A lone tryptophan sits on a helix at this site, beside a group of leucines and among several acidic side chains. The target is a YgiT-type zinc finger domain protein from Paenibacillus, and the binder is an 82-residue minibinder.

Target sequence: MQKGYCCGQPIHLCLRTVVFQQKVEIENVPIYSCEACGKSVVYSSVKPKVTELIDTLGPKPEKQILRFEDVSEIACLIVRLACSSEDGYGFKQAVEERVNELLDLLLLATSVGDMGWAGEIRSRLAQISEHMLSDDRLQEVFADRTSG

Starting binder: SPPWAHPFIVEGGGKLFLVLLIDARVPDEETEEVIRENRELARRSRIRFLVVRAEEGSERWQRLRALQRENEALYLAVVAAN

Predicted structure:
Amino acid sequence: MQKGYCCGQPIHLCLRTVVFQQKVEIENVPIYSCEACGKSVVYSSVKPKVTELIDTLGPKPEKQILRFEDVSEIACLIVRLACSSEDGYGFKQAVEERVNELLDLLLLATSVGDMGWAGEIRSRLAQISEHMLSDDRLQEVFADRTSG
Amino acid sequence: SPPWAHPFIVEGGGKLFLVLLIDARVPDEETEEVIRENRELARRSRIRFLVVRAEEGSERWQRLRALQRENEALYLAVVAAN
């Protein structure tokens, strides 16, 4: 479990828009933010993907809005949990829904012969499988979001 | 339907899917109502729902629009039944 403490206080995982070069708005980035000192830290499990995304934008990006959950399955699950108002909706349901969506998309991509797209979808399924099976801290993050 | 959103129904793997193809250049917030309406149609029809974003004119867009044209009769039949 990642404790998420700063300045002697617990800090909360939230979704924020990261602005790069005053041009690119990257929506729904999971960030811990400290109310006491104002310091913000990108959730460690997604930080490599954020860095990768920013690197691909280059030093002079065009003005644009990007959704971080489009490249991070972890962010996708967090967004799904944040947007749900259903009682009892939690980590297991979010994973099940996302996996089913990706499997349905894989069928569609295969049916239209888009093997590049099918490969992208398989990579996203692998991302979910690898992270969910090997990272108990991610499961605790979802528990903090869904349980009082 | 807006000119940038194209619903259609396809069969795959023994299941029916309502696919909503959306021009990726349309801002996400402008697509929310169309997605909501089509998700409800899929729910009423007891079929699965997929949203696919692709740039108009891209190879993926063209493949999906071709699939849509091949399945127009199925879409109309399902809409008429529900």

All structures and outcomes here are model predictions, with no experiment behind them. Each mutant is made from and compared with the current lead, initially the starting binder, and edits always refer to binder positions.

## Mutant 1: R60K

R60K underperforms by a wide margin in silico. On binder helix 2, R60 lies against target W117 and forms salt bridges with target D114 and E120. The lysine mutant cannot be placed reliably. Since the charge is kept, arginine's reach and flat, branched head probably matter for engaging two acids and a ring together.

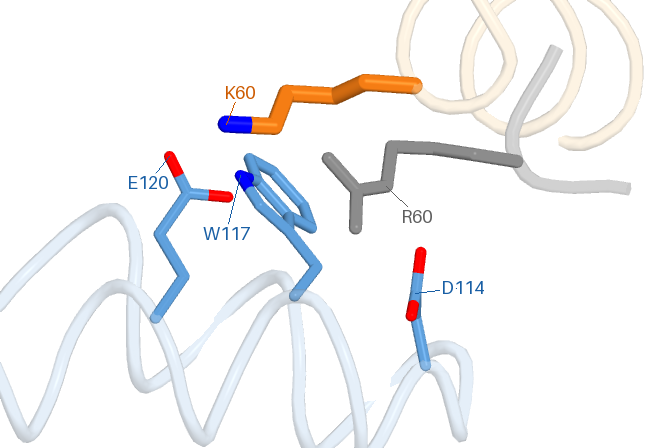
R60K near target D114, W117 and E120, with the old side chain gray, the new one orange and target residues blue. Here and below, any dashes link polar atoms that lie close in one sampled model; the text goes by what most predictions agree on, which may be fewer bonds.

## Mutant 2: F17Y+R48M+R60F

The predicted effect of F17Y+R48M+R60F is strongly negative. Binder F17, on strand 2, touches target D104 and L107, while binder R48, on strand 3, pairs with that same aspartate. The mutant adds a hydroxyl and removes two salt-bridging arginines, and no dependable binding mode emerges. Lost charge pairing is plausible, but the edits cannot be separated here.

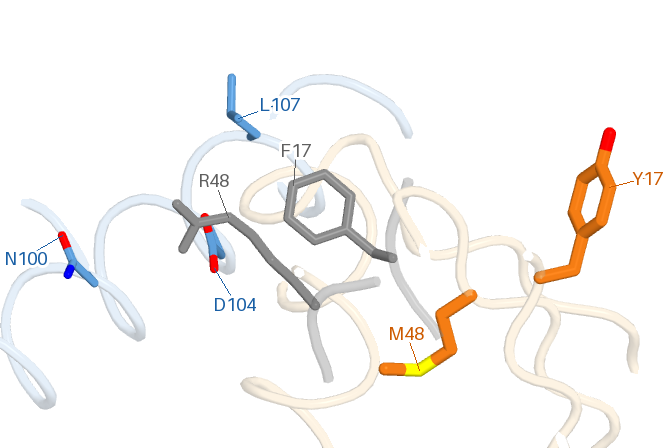
F17Y and R48M, overlaid on the current lead's pose, with target N100, D104 and L107.

## Mutant 3: R48I

R48I is predicted to bind much more weakly. Isoleucine generally suits a strand, but it is short and uncharged and cannot replace the salt bridge to target D104. The modelled complex becomes uncertain, suggesting that this acid needs a polar partner.

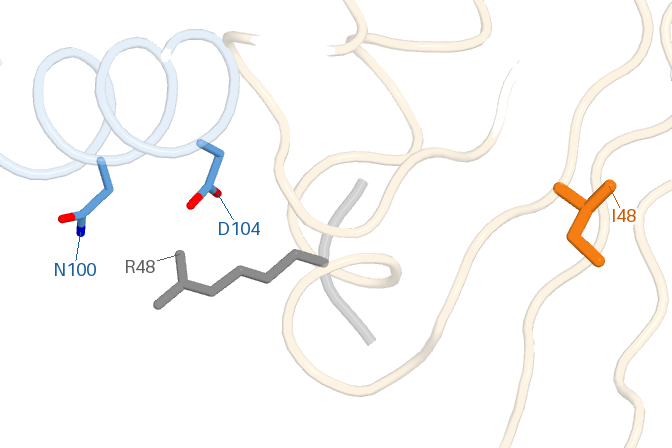
R48I, overlaid on the current lead's pose, with target N100 and D104.

## Mutant 4: R63G

R63G makes essentially no difference in silico. The arginine on binder helix 2 forms a salt bridge with target D114, whereas glycine only grazes target V112. That bridge appears dispensable, perhaps because binder R60 also pairs with the same acid. The edit is not kept.

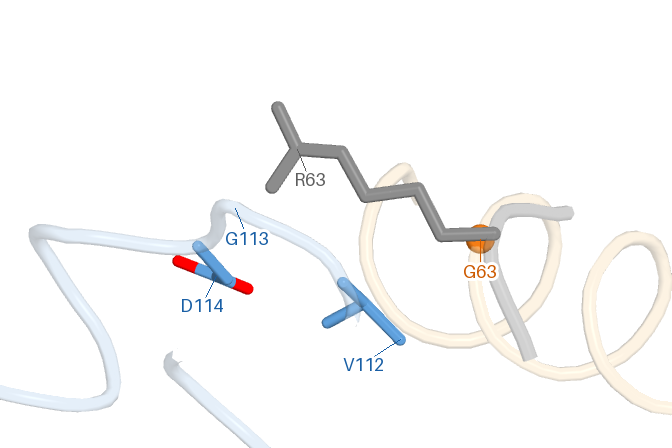
R63G beside target V112, G113 and D114.

## Mutant 5: D28N+L64F+L67F

D28N+L64F+L67F underperforms in silico. On binder helix 1, D28 pairs with target R67. On helix 2, L64 rests on target L108 and W117, and L67 on target V112. The mutant neutralizes the aspartate and enlarges both leucines, and its placement is unresolved. The rings may crowd the hydrophobic patch, though no single edit can be blamed.

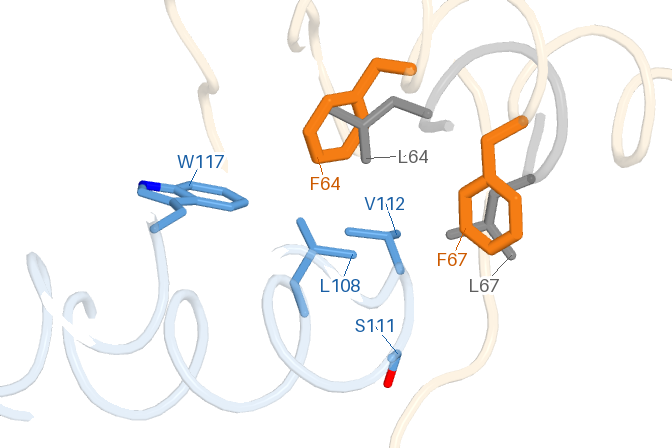
L64F and L67F with target L108, S111, V112 and W117.

## Mutant 6: F17W

For F17W, the predicted effect is large and negative. The binder's phenylalanine fits against target D104 and L107, and with tryptophan there is no trustworthy arrangement to inspect. The larger indole may simply not fit between the binder's sheet and the target helix.

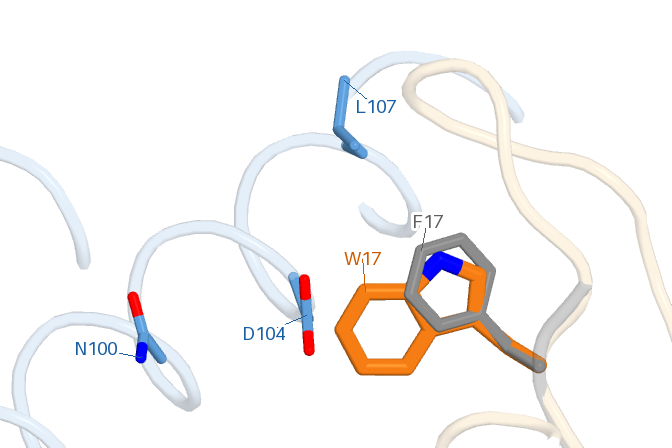
F17W, superimposed on the current lead's pose, with target N100, D104 and L107.

## Mutant 7: D28A+L50I+L64S

Much weaker binding is predicted for D28A+L50I+L64S. Binder L50, on strand 3, lies across target D104, L105 and L108, and isoleucine changes its branching. Alanine cannot pair with target R67, and serine offers little to cover target L108 and W117. With the docking uncertain, any of these could contribute.

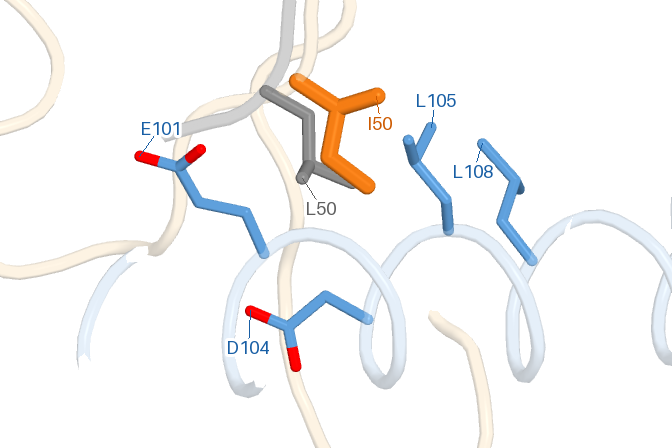
L50I with target E101, D104, L105 and L108.

## Mutant 8: L50F+V52L+L64Y

In silico, L50F+V52L+L64Y underperforms badly. Binder V52, on strand 3, touches target W117, so all three edits add bulk around the patch formed by target L108 and W117. The mutant has no convincing placement. Overpacking is a reasonable guess for the combination.

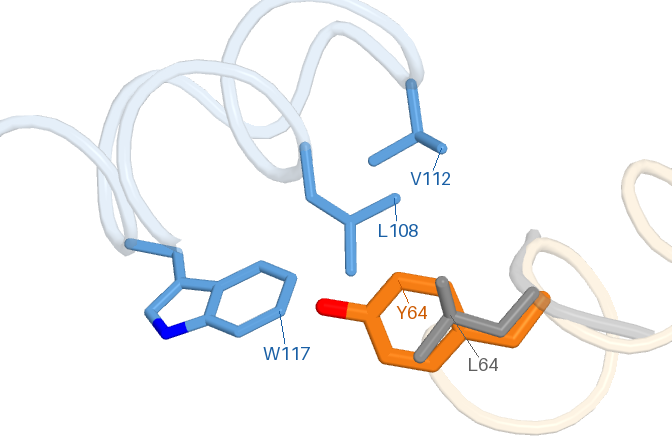
L64Y, superimposed on the current lead's pose, with target L108, V112 and W117.

## Mutant 9: G12L

G12L is predicted to bind much more tightly. Glycine on binder strand 1 hardly reaches target L107, while leucine settles against both target L107 and L108. It probably covers hydrophobic surface that was left open. Elsewhere, binder R63 trades its salt bridge to target D114 for a hydrogen bond to the backbone of target V112, and binder D28 loses its packing against target R67 but keeps the charge pair. This mutant becomes the current lead.

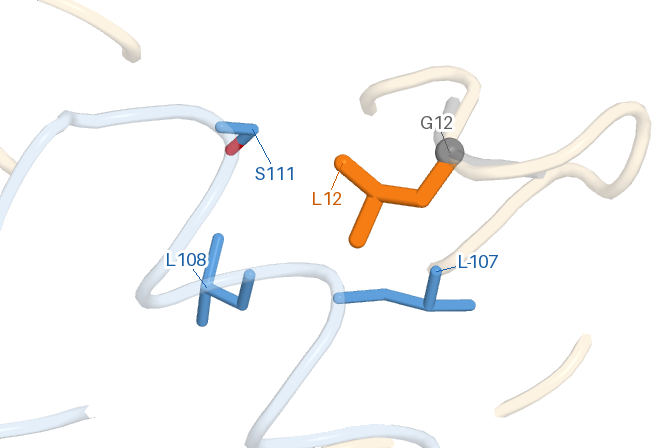
G12L with target L107, L108 and S111.

## Mutant 10: L64E

L64E has a strongly negative predicted effect. The binder's leucine covers target L108 and W117, and the glutamate mutant yields no reliable complex. Burying a carboxylate against these nonpolar groups would strip its water without supplying a countercharge, which likely explains the result.

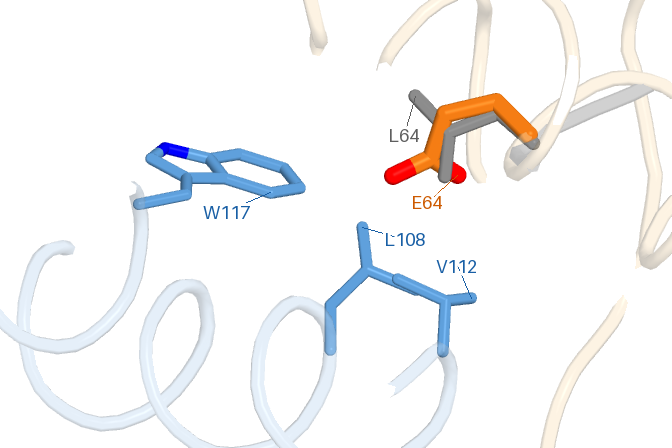
L64E, overlaid on the current lead's pose, with target L108, V112 and W117.

## Mutant 11: R63W

With R63W, the design is predicted to bind more weakly. In the current lead, R63 hydrogen-bonds to the backbone of target V112 and G113 and leans on target V112 and D114. Tryptophan retains only a glancing contact with the valine. Glycine was tolerated here before G12L, so the arginine may matter more now that it engages the backbone this way, or the indole may just fit poorly.

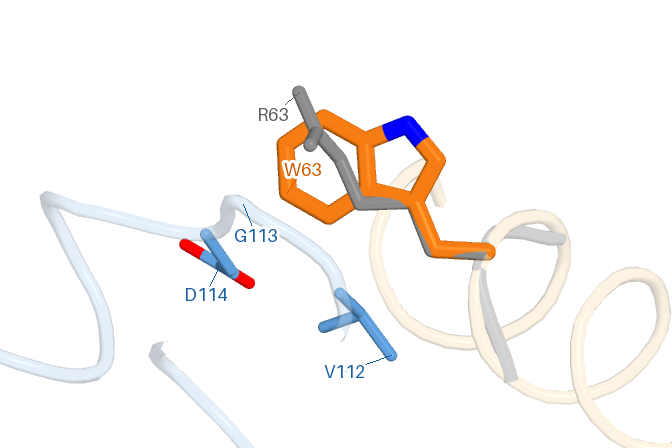
R63W beside target V112, G113 and D114.

## Mutant 12: R48W+R63M+L67V

R48W+R63M+L67V underperforms heavily in silico. It removes the binder side chains that pair with target D104 and bond to the backbone of target V112 and G113, and it shortens the leucine facing that valine. The resulting geometry is uncertain. The outcome agrees with the single edits R48I and R63W but says little about L67V itself.

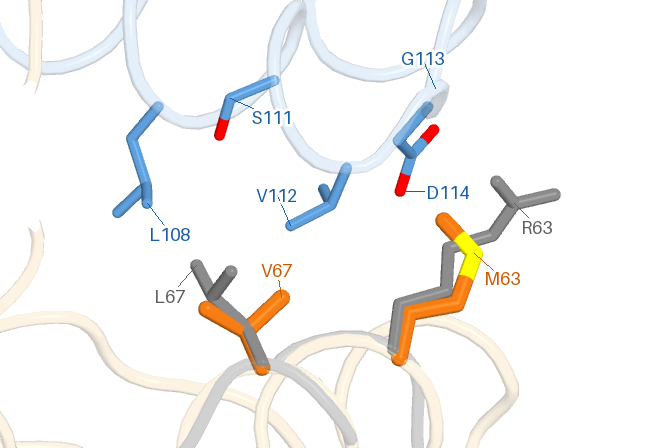
R63M and L67V, overlaid on the current lead's pose, with target L108, S111, V112, G113 and D114.

## Mutant 13: L50R

The predicted effect of L50R is about neutral. The leucine contacts target D104 and L105 in the current lead. Arginine instead runs along target E101 and D104 and forms a salt bridge with the latter, while binder R60 loses its bridge to target D114. Gains and losses may cancel, and the leucine stays.

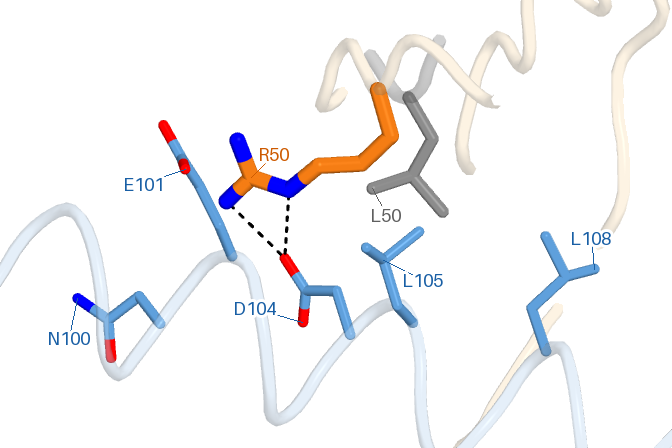
L50R with target N100, E101, D104, L105 and L108.

## Mutant 14: D28R

D28R outperforms the current lead in silico. The aspartate pairs with target R67, whereas arginine lies against that residue and forms a salt bridge with target D70. Arginines can stack despite their like charges, especially with an acid nearby, which may explain why the reversal is favorable. Binder R60 loses its bridge to target D114 here too. The edit is carried forward alongside G12L.

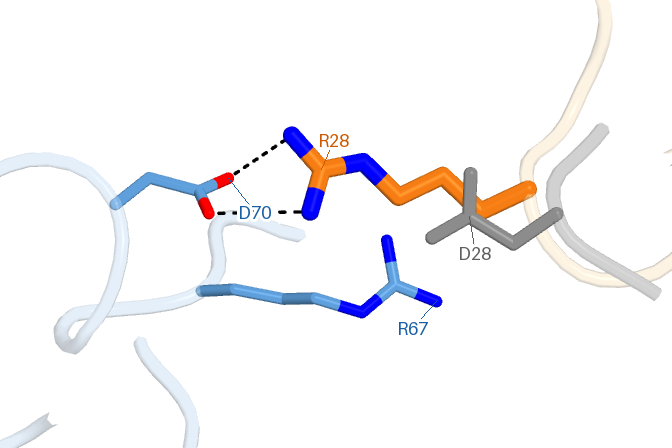
D28R with target R67 and D70.

## Mutant 15: G13E+F17I+I47A

For G13E+F17I+I47A, the predicted effect is positive. Binder loop position 13 has no stable contact as glycine but rests on target L107 as glutamate. Binder I17 keeps phenylalanine's contact with target D104, and loop position 47 makes no lasting contact either way.

Elsewhere on the binder, K15 gains a salt bridge to target D104, L50 reaches target E101, and R60 regains target D114. Binder L12 no longer packs against target L108, nor binder R63 against target D114. The extra charge pairing may be what helps, but no one edit can be credited. All three join the current lead.

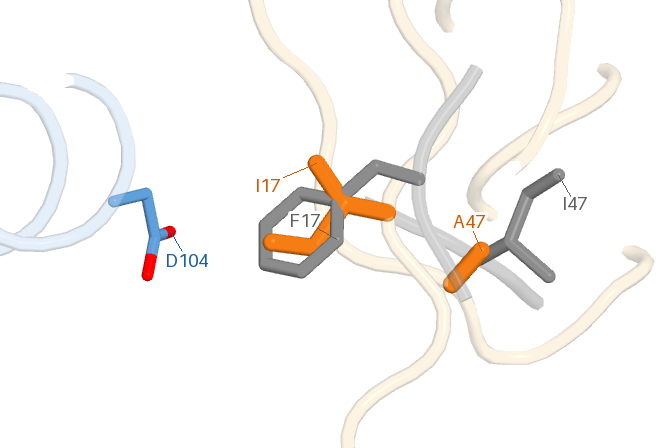
F17I and I47A with target D104.

## Mutant 16: R28M+R63P+L67I

Weaker binding is predicted for R28M+R63P+L67I. Methionine still lies against target R67 but cannot pair with target D70. Proline gives up the hydrogen bonds to the backbone of target V112 and G113 and may strain binder helix 2. Isoleucine preserves the contact with target V112. The lost polar contacts are a plausible cause, though their shares are unknown.

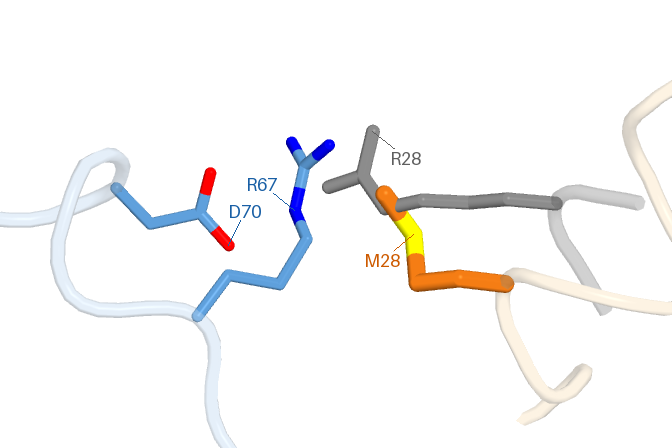
R28M with target R67 and D70.

## What the predictions favor

The best design overall is mutant 15, which carries G12L+G13E+F17I+D28R+I47A. It far outperforms the starting binder in silico, and its interface is modelled with confidence.

Final binder: SPPWAHPFIVELEGKLILVLLIDARVPREETEEVIRENRELARRSRARFLVVRAEEGSERWQRLRALQRENEALYLAVVAAN

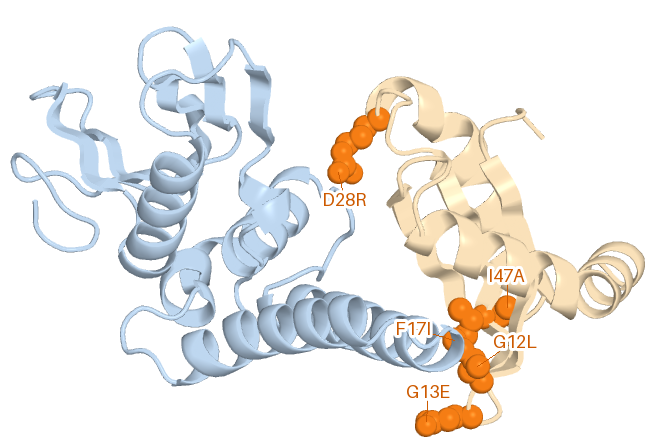
The final complex, with the target pale blue, the binder pale orange and side chains that differ from the start as orange spheres.

The predictions favor aliphatic cover for the target's hydrophobic patch: binder L12 on target L107, and binder L64 on target L108 and W117. Binder V19, V52 and L67 complete that surface, though none is tested alone.

Around it, they favor binder arginines: R48 for target D104, R60 for target D114, W117 and E120, and R28 for target D70. Binder R63 appears useful when it bonds to the backbone of target V112 and G113. Binder position 50 accepts leucine or arginine, and position 17 accommodates phenylalanine or, with its accompanying edits, isoleucine.

On the binder, the predictions argue against an acid at 64, tryptophan at 17 or 63, added bulk at several hydrophobic positions at once, a nonpolar replacement for R48, and even so mild a swap as lysine for R60.